Substitutions in a nanobody designed against a rhodanese-like domain-containing protein

The target was a rhodanese-like domain-containing protein from the Asgard group, represented by this sequence: MSWLIEIISREDLWSKIEKGDKFKLLDVRDTPDYKREHIVGALHVLIAKMDKKNLKKLLSEDDLIITYSKDVDCPASGIAAVKLQNLGYKNVLRYRGGWQEWKNSNLPTE

The starting binder was a nanobody (VHH), numbered sequentially rather than by an antibody scheme: EVQLVESGGGLVQPGRSLTLSCAASGFTTSSTLMGWYRQAPGKQRELVAAIIGDVTNYADSVKGRFTISRDNAKNSIYLQMNSLRPEDTALYYCAAERPGYVDGDYWGQGTQVTVSS

The two are predicted to dock like this:
């Protein structure tokens, strides 16, 4: 059964990073949080600035795109994913565990 | 215990309107990804509309005719279906992500919408 926004697990996200898979990882947290520390390779995108003009600078429509936010209770990664779908990006996954799960797992950050 | 209870289905003529309701209990809808799916006989279940926060999304086949909304006071979501067509005939389901978990979904039992001349 397919769901509106497909979810990627922490383990699968790490596997993609470790193997060097081609994808775009979007951190949709506030700027101070992103600048302090974020998942390795993540691009920063504010939800308020998600429009086609700004996103074309970072993304191609065929990209695999993965969104994440603060933690499992934060809706921002889902809001971002739905906005991406509305703008024509068809390959969108949501990493729902977010920054908190990643940090607690001692996985690579920058 | 989480429950999703759909209501508002029925038999209507083409061109008419219906409003579906989904009452949620056991969790708060305001920050949860929720949506409406439908399954016509012999077809796969398909997304109709979704809502999270103030952001909504629609299947191409219903854009401009259907509107999803949320009423936080009633902990409910709705699907306003206008200009109904025979191809909208289906069992309509309310669905929600599991709050507090990285995966999993809750589903209602569905409400039937039949559009026939």
């Amino acid at each position: 059964m397919s769901w509106l926004i497909e979810i990627i697990s922490r383990e699968d996200l790490w596997s993609k990073i470790e193997k060097g898979d081609k994808f775009k990882l979007l951190d949709v947290r506030d700027t101070p949080d992103y600048k302090r520390e974020h998942i390795v390779g993540a691009l920063h995108v504010l939800i308020a600035k998600m429009d086609k003009k700004n996103l074309k600078k970072l993304l191609s429509e065929d990209d695999l795109i993965i969104t994440y936010s603060k933690d499992v209770d934060c809706p921002a990664s889902g809001i971002a994913a739905v906005k991406l779908q509305n703008l024509g990006y068809k390959n969108v996954l949501r990493y729902r565990g977010g920054w908190q799960e990643w940090k607690n797992s001692n996985l690579p950050t920058e | 215990e989480v429950q999703l209870v759909e209501s508002g289905g029925g038999l209507v003529q083409p061109g008419r309107s219906l409003t579906l309701s989904c009452a949620a209990s056991g969790f708060t809808t305001s920050s949860t990804l929720m949506g409406w799916y439908r399954q016509a006989p012999g077809k796969q279940r398909e997304l109709v509309a979704a809502i999270i926060g103030d952001v909504t999304n629609y299947a191409d086949s219903v854009k401009g005719r259907f509107t999803i909304s949320r009423d936080n006071a009633k902990n409910s979501i709705y699907l306003q279906m206008n200009s109904l067509r025979p191809e909208d005939t289906a069992l309509y389901y309310c669905a929600a992500e599991r709050p507090g978990y990285v995966d999993g979904d809750y589903w209602g039992q569905g409400t039937q919408v039949t559009v026939s001349s």

Every gain or loss described here, like every structure, was estimated by computation rather than measured.

Design 1 introduced p.Asp105Val into the binder's CDR3, where the aspartate had rested against target Trp3. The modelled interface improved, and this became the working design. Valine lay against the same tryptophan, so the gain probably came from offering the indole ring a nonpolar neighbour in place of a carboxylate, which is costly to shield from water.

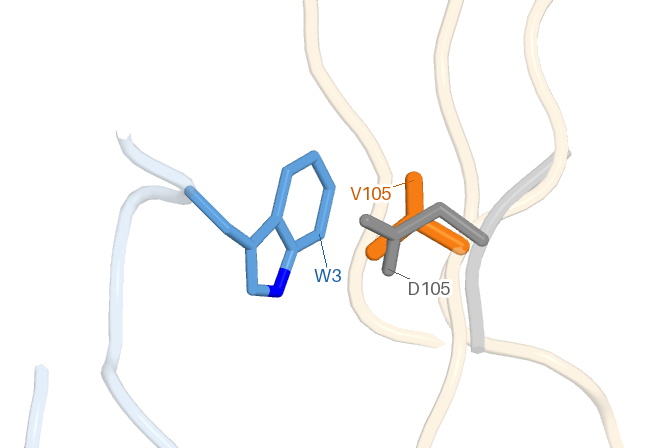
Binder substitution p.Asp105Val beside target Trp3, with the old side chain in gray, the new one in orange and the target in blue. Throughout, dashed lines are the polar contacts of just the one model drawn; only those that persist from model to model count as bonds in the text.

Design 2 combined p.Thr32Ile in CDR1 with p.Ile52Ala in CDR2. Thr32 had made no lasting contact, whereas Ile52 had covered a helical patch formed by target Pro75, Gly78, Ile79 and Val82. The pair scored far below the working design. Ile32 also failed to engage the target, and Ala52 reached only Ile79. New contacts from binder Leu33 to target Gly78 and from binder Gly100 to target Asp73 apparently did not offset the lost packing.

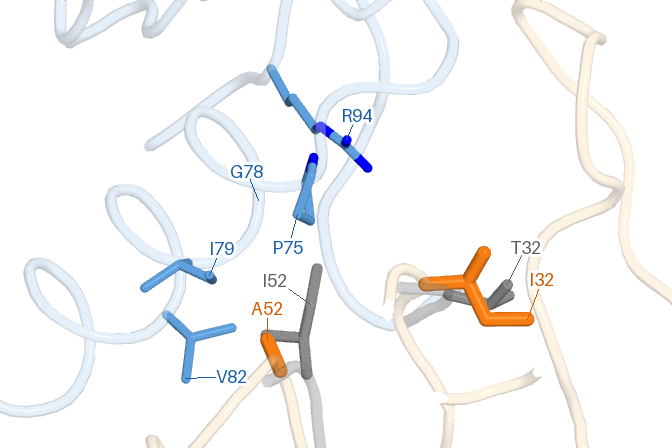
Substitutions p.Thr32Ile and p.Ile52Ala with target Pro75, Gly78, Ile79 and Val82.

In design 3, p.Ile52Ala was made alone, shortening the side chain over that helical patch. The modelled interface deteriorated. Alanine again touched only target Ile79, although binder Val55 now also met Ile79 and binder Asn57 met target Asn86. A methyl group was probably too small to cover the patch. The steeper decline in design 2 suggested that p.Thr32Ile had added a cost of its own.

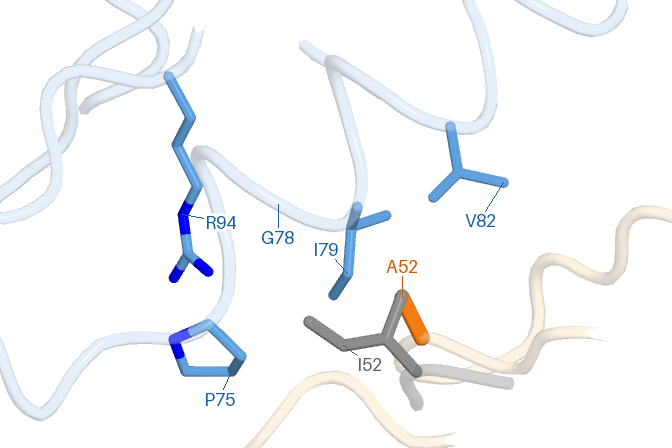
Substitution p.Ile52Ala with target Pro75, Gly78, Ile79 and Val82.

Design 4 altered CDR1 through p.Ser31Gly and p.Leu33Ile. The serine had contacted target Pro75, and the leucine target Trp3 and Ile5. Together these were expected to hurt considerably. Gly31 only grazed Pro75 and Ile33 kept Trp3 alone, while binder Asn57 reached target Leu4 and binder Gly100 formed a backbone hydrogen bond to target Asp73. Thinner CDR1 packing was a plausible cause, though the two effects could not be separated.

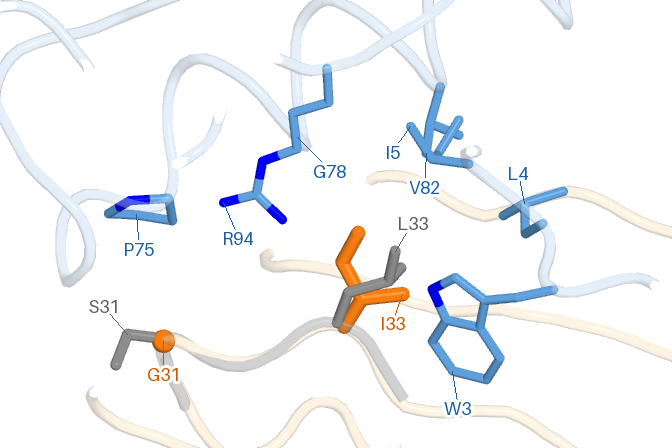
Substitutions p.Ser31Gly and p.Leu33Ile with target Trp3, Leu4, Ile5 and Pro75.

Design 5 paired p.Ile52Ala, at the helical patch, with p.Val105Asp, which restored the original residue beside target Trp3. It scored far below the working design. Ala52 retained only target Ile79, while Asp105 lay against Trp3 and hydrogen-bonded to it. Binder Tyr37 also bonded to the Trp3 backbone. These polar contacts did not rescue the design, consistent with the separate evidence favoring Ile52 and Val105.

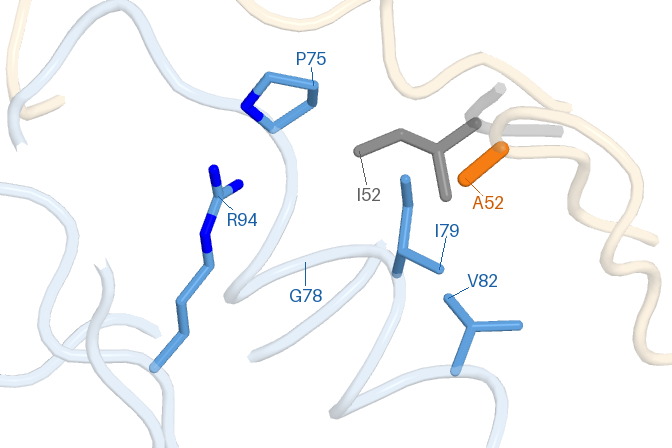
Substitution p.Ile52Ala in design 5, with target Pro75, Gly78, Ile79 and Val82.

Design 6 carried p.Ile52Tyr, again at the helical patch, and p.Ala96Leu, at a CDR3 position that had just brushed target Trp3. The modelled interface deteriorated sharply. The binder could not be placed reliably, so no new contacts could be assigned. Tyrosine may have been too bulky for the helix surface, or leucine may have disturbed the base of CDR3.

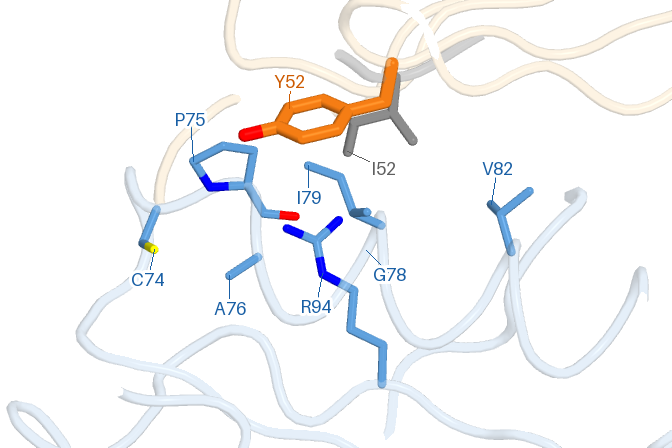
Substitution p.Ile52Tyr laid onto the earlier design's pose, with target Pro75, Gly78, Ile79 and Val82.

Design 7 changed CDR3 through p.Glu97Leu and p.Gly100Val. Glu97 had formed salt bridges with target Arg94 and Arg96 and leaned on Trp3 and Arg96, while Gly100 had skimmed target Val72, Asp73 and Arg96. This combination was expected to hurt greatly, and it gave no dependable binding arrangement. Removing the negative charge opposite the arginines was a likely contributor, but a branched residue in place of glycine could also have strained the loop.

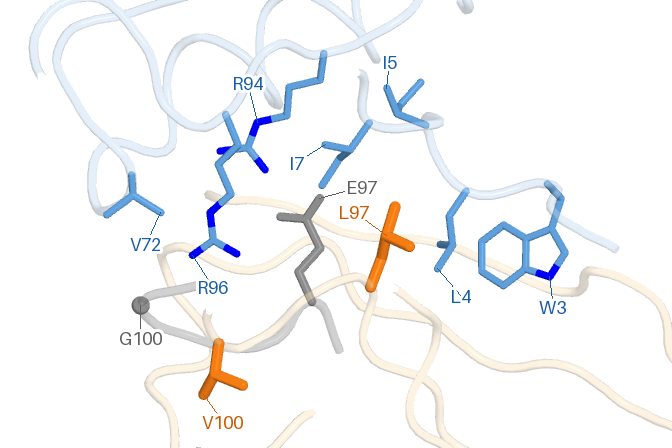
Substitutions p.Glu97Leu and p.Gly100Val with target Trp3, Val72, Arg94 and Arg96.

In design 8, p.Arg98Trp replaced a CDR3 arginine that had made a backbone hydrogen bond to target Arg96. The result scored below the working design. The bond survived, so the contacts did not explain the decline.

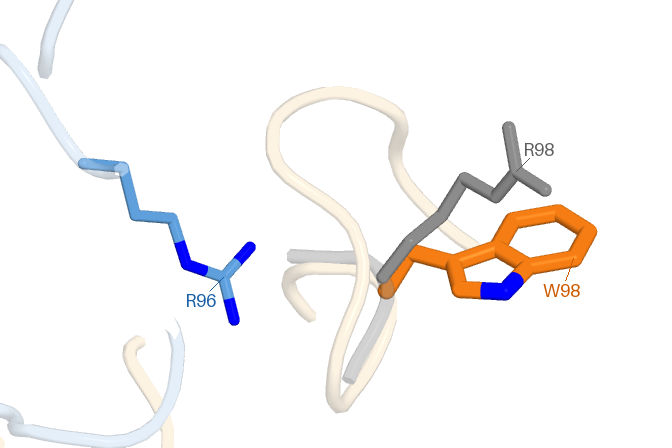
Substitution p.Arg98Trp beside target Arg96.

Design 9 introduced p.Gly100Glu where the glycine had lightly touched target Val72, Asp73 and Arg96. The substitution was expected to hurt. Glutamate found no stable partner on the target. The loop may have needed glycine's small size or backbone freedom, and the like charge of target Asp73 may have added repulsion.

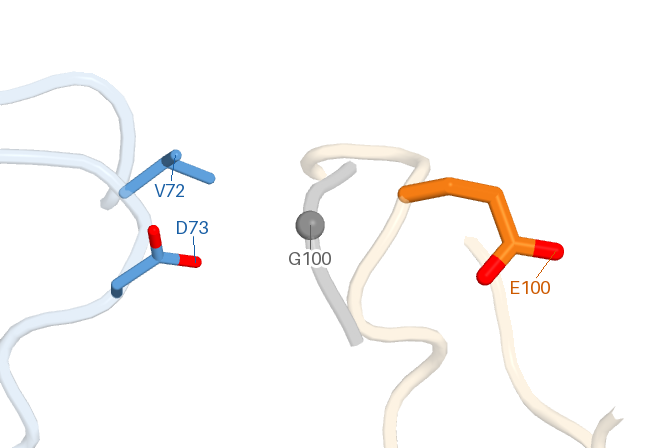
Substitution p.Gly100Glu with target Val72 and Asp73.

Design 10 combined p.Ser31Gly, at the contact with target Pro75, and p.Tyr101Gly, at a CDR3 residue with a backbone hydrogen bond to target Arg96. The modelled interface deteriorated. Gly31 scarcely reached Pro75, and Gly101 lost the bond, keeping only faint contact with target Val72 and Arg96. Both loops may have loosened, and added CDR2 contacts with target Ile79 and Asn86 did not compensate.

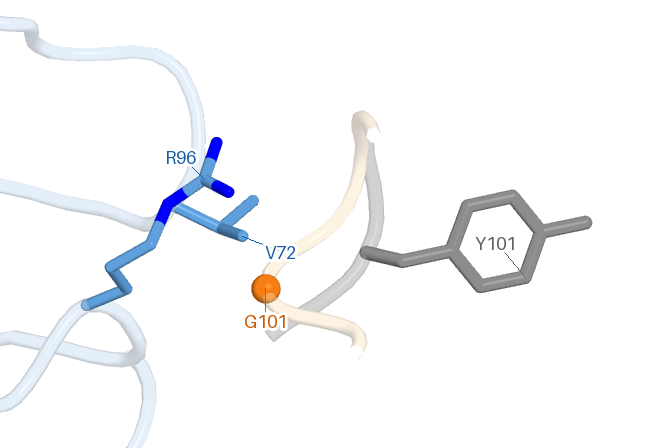
Substitution p.Tyr101Gly with target Val72 and Arg96.

Design 11 carried p.Arg98Asp and p.Gly100Ile. Arg98 had been backbone-bonded to target Arg96, and Gly100 had sat at the fringe of target Val72, Asp73 and Arg96. The pair scored below the working design. Asp98 preserved the bond but gained no salt bridge, Ile100 made no persistent contact, and binder Tyr101 lost its own bond to Arg96. That change at a neighbour suggested a shift in the loop.

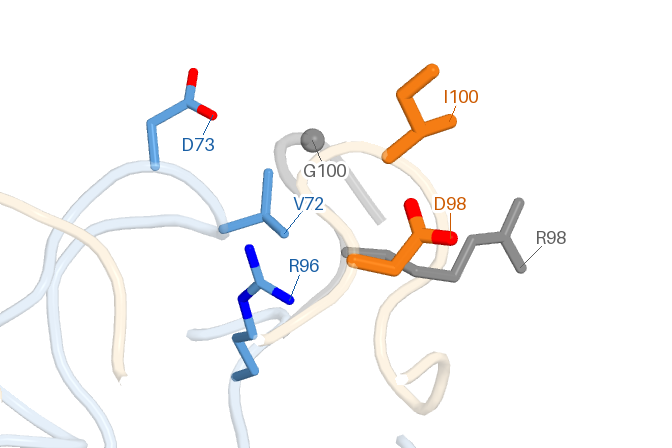
Substitutions p.Arg98Asp and p.Gly100Ile with target Val72, Asp73 and Arg96.

In design 12, p.Leu33Ile was joined by p.Tyr101Ser, altering the residue against target Trp3 and Ile5 and one backbone-bonded to target Arg96. These were expected to hurt. Ser101 kept the bond, while Ile33 again lost Ile5 and binder Asn57 picked up target Leu4. A poorer fit of isoleucine, the missing aromatic ring, or both could have been responsible.

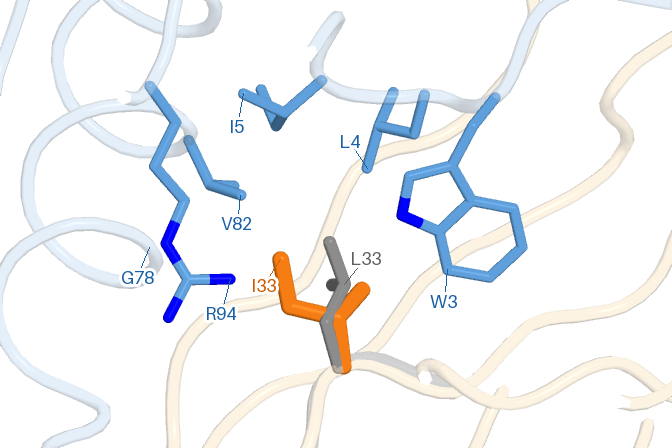
Substitution p.Leu33Ile with target Trp3, Leu4 and Ile5.

Design 13 made the single substitution p.Leu33Arg at the contact with target Trp3 and Ile5. The modelled interface deteriorated markedly, and the binder's placement became uncertain. A long, charged side chain was probably hard to accommodate among these nonpolar residues, particularly with target Arg94 nearby.

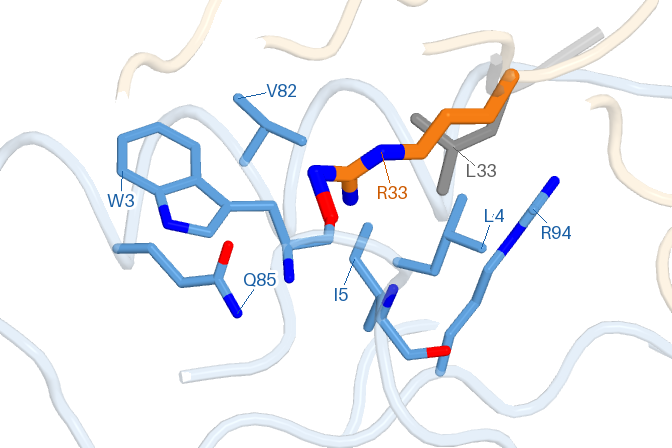
Substitution p.Leu33Arg with target Trp3, Leu4, Ile5, Val82 and Arg94.

Design 14 introduced p.Tyr101Asn, where the tyrosine had made its backbone hydrogen bond to target Arg96. It scored below the working design. Asparagine maintained that bond, leaving no explanation in the contacts. Since designs with glycine or serine here had also declined, the ring may have helped to support the loop.

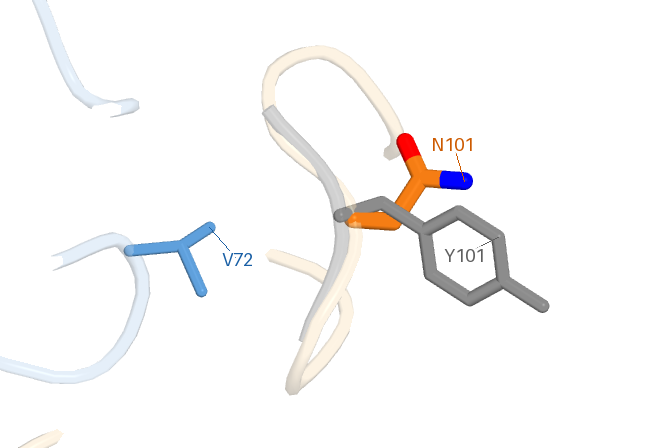
Substitution p.Tyr101Asn beside target Val72.

Design 15 combined p.Ser31Thr in CDR1 with p.Ala50Ile in CDR2. The serine had touched target Pro75 and the alanine target Leu4. The modelled interface improved, and both substitutions joined Val105 in the working design. Thr31 stayed on Pro75, whereas Ile50 now met target Val82. Binder Tyr37 gained a hydrogen bond to the backbone of target Trp3, and binder Gly100 a backbone hydrogen bond to target Asp73. Meanwhile, binder Leu33 and Ala95 left target Trp3, and binder Leu47 left target Leu4. More nonpolar bulk against the helix may have reseated the binder, although neither substitution was tested alone.

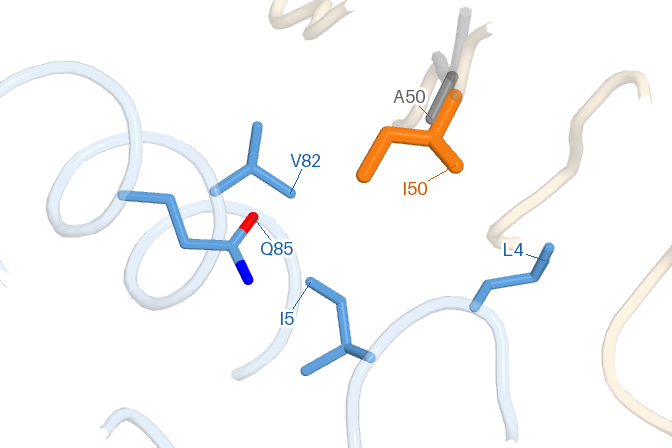
Substitution p.Ala50Ile with target Leu4, Ile5, Val82 and Gln85.

Design 16 carried p.Leu33Phe and p.Gly100Arg. In the updated working design, Leu33 lay against target Leu4 and Ile5, and Gly100 was backbone-bonded to target Asp73. The pair was expected to hurt. Phe33 kept Ile5 but exchanged Leu4 for target Val82, and Arg100 retained the bond without adding a salt bridge. Binder Tyr37 lost its hydrogen bond to the Leu4 backbone, although other binder residues gained contact with target Trp3 and Ile79. The larger ring may have displaced the target's N-terminal segment, but the loss of glycine could also have mattered.

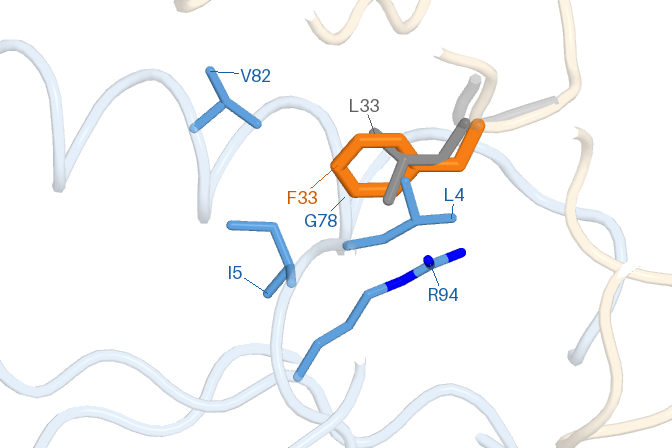
Substitution p.Leu33Phe with target Leu4, Ile5 and Val82.

In design 17, p.Leu33Ile was made alone at the contact with target Leu4 and Ile5. It scored below the working design. Isoleucine touched the same residues, so no lost partner accounted for the difference. Its branching closer to the backbone may have suited the site less well than leucine's shape.

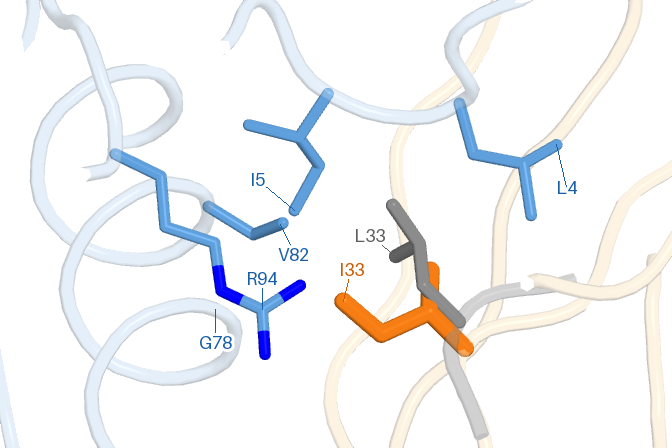
Substitution p.Leu33Ile with target Leu4, Ile5, Gly78 and Val82.

Design 15 was the best overall, carrying p.Ser31Thr, p.Ala50Ile and p.Asp105Val. It scored far above the starting nanobody, and its interface was predicted with moderate confidence.

Its sequence was: EVQLVESGGGLVQPGRSLTLSCAASGFTTSTTLMGWYRQAPGKQRELVAIIIGDVTNYADSVKGRFTISRDNAKNSIYLQMNSLRPEDTALYYCAAERPGYVDGVYWGQGTQVTVSS

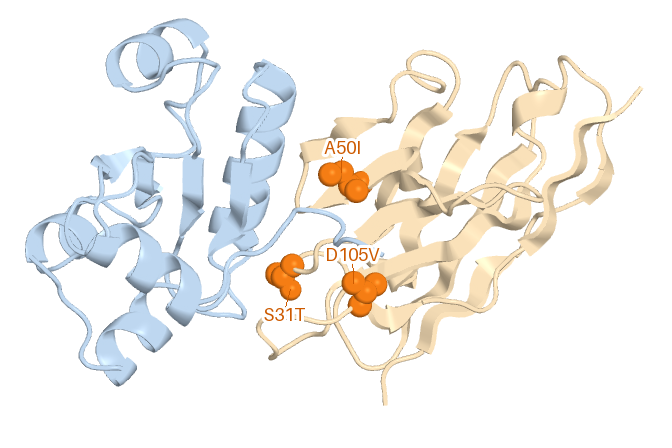
The whole final complex, with the target in pale blue, the binder in pale orange and side chains that differ from the start as orange spheres.

Taken together, the predictions favored medium-sized aliphatic side chains against the target's nonpolar surfaces. Binder Ile52 covered target Pro75, Gly78, Ile79 and Val82, supported by binder Val55 and by Thr31 and Ile50, which were favored as a pair. Binder Thr56 and Asn57 extended this contact to target Asn86. The target's N-terminal segment was held by binder Leu33, which packed against its side chains, and Tyr37, which hydrogen-bonded to its backbone. Valine was preferred to aspartate at binder position 105, although its early contact with target Trp3 was not among those of the final model.

On the polar side, the predictions favored keeping the acidic binder Glu97 opposite target Arg94 and Arg96. They also favored binder Arg98, Gly100 and Tyr101, whose backbone hydrogen bonds tied CDR3 to target Asp73 and Arg96 and whose identity mattered even when those bonds persisted. The changes they advised against most directly were shrinking Ile52, giving position 33 a positive charge or different branching, and making the tested replacements at these CDR3 positions. Aromatic residues at binder positions 33 and 52, glycine at 31 and the loss of Glu97 also appeared only in designs that declined, though always alongside another substitution.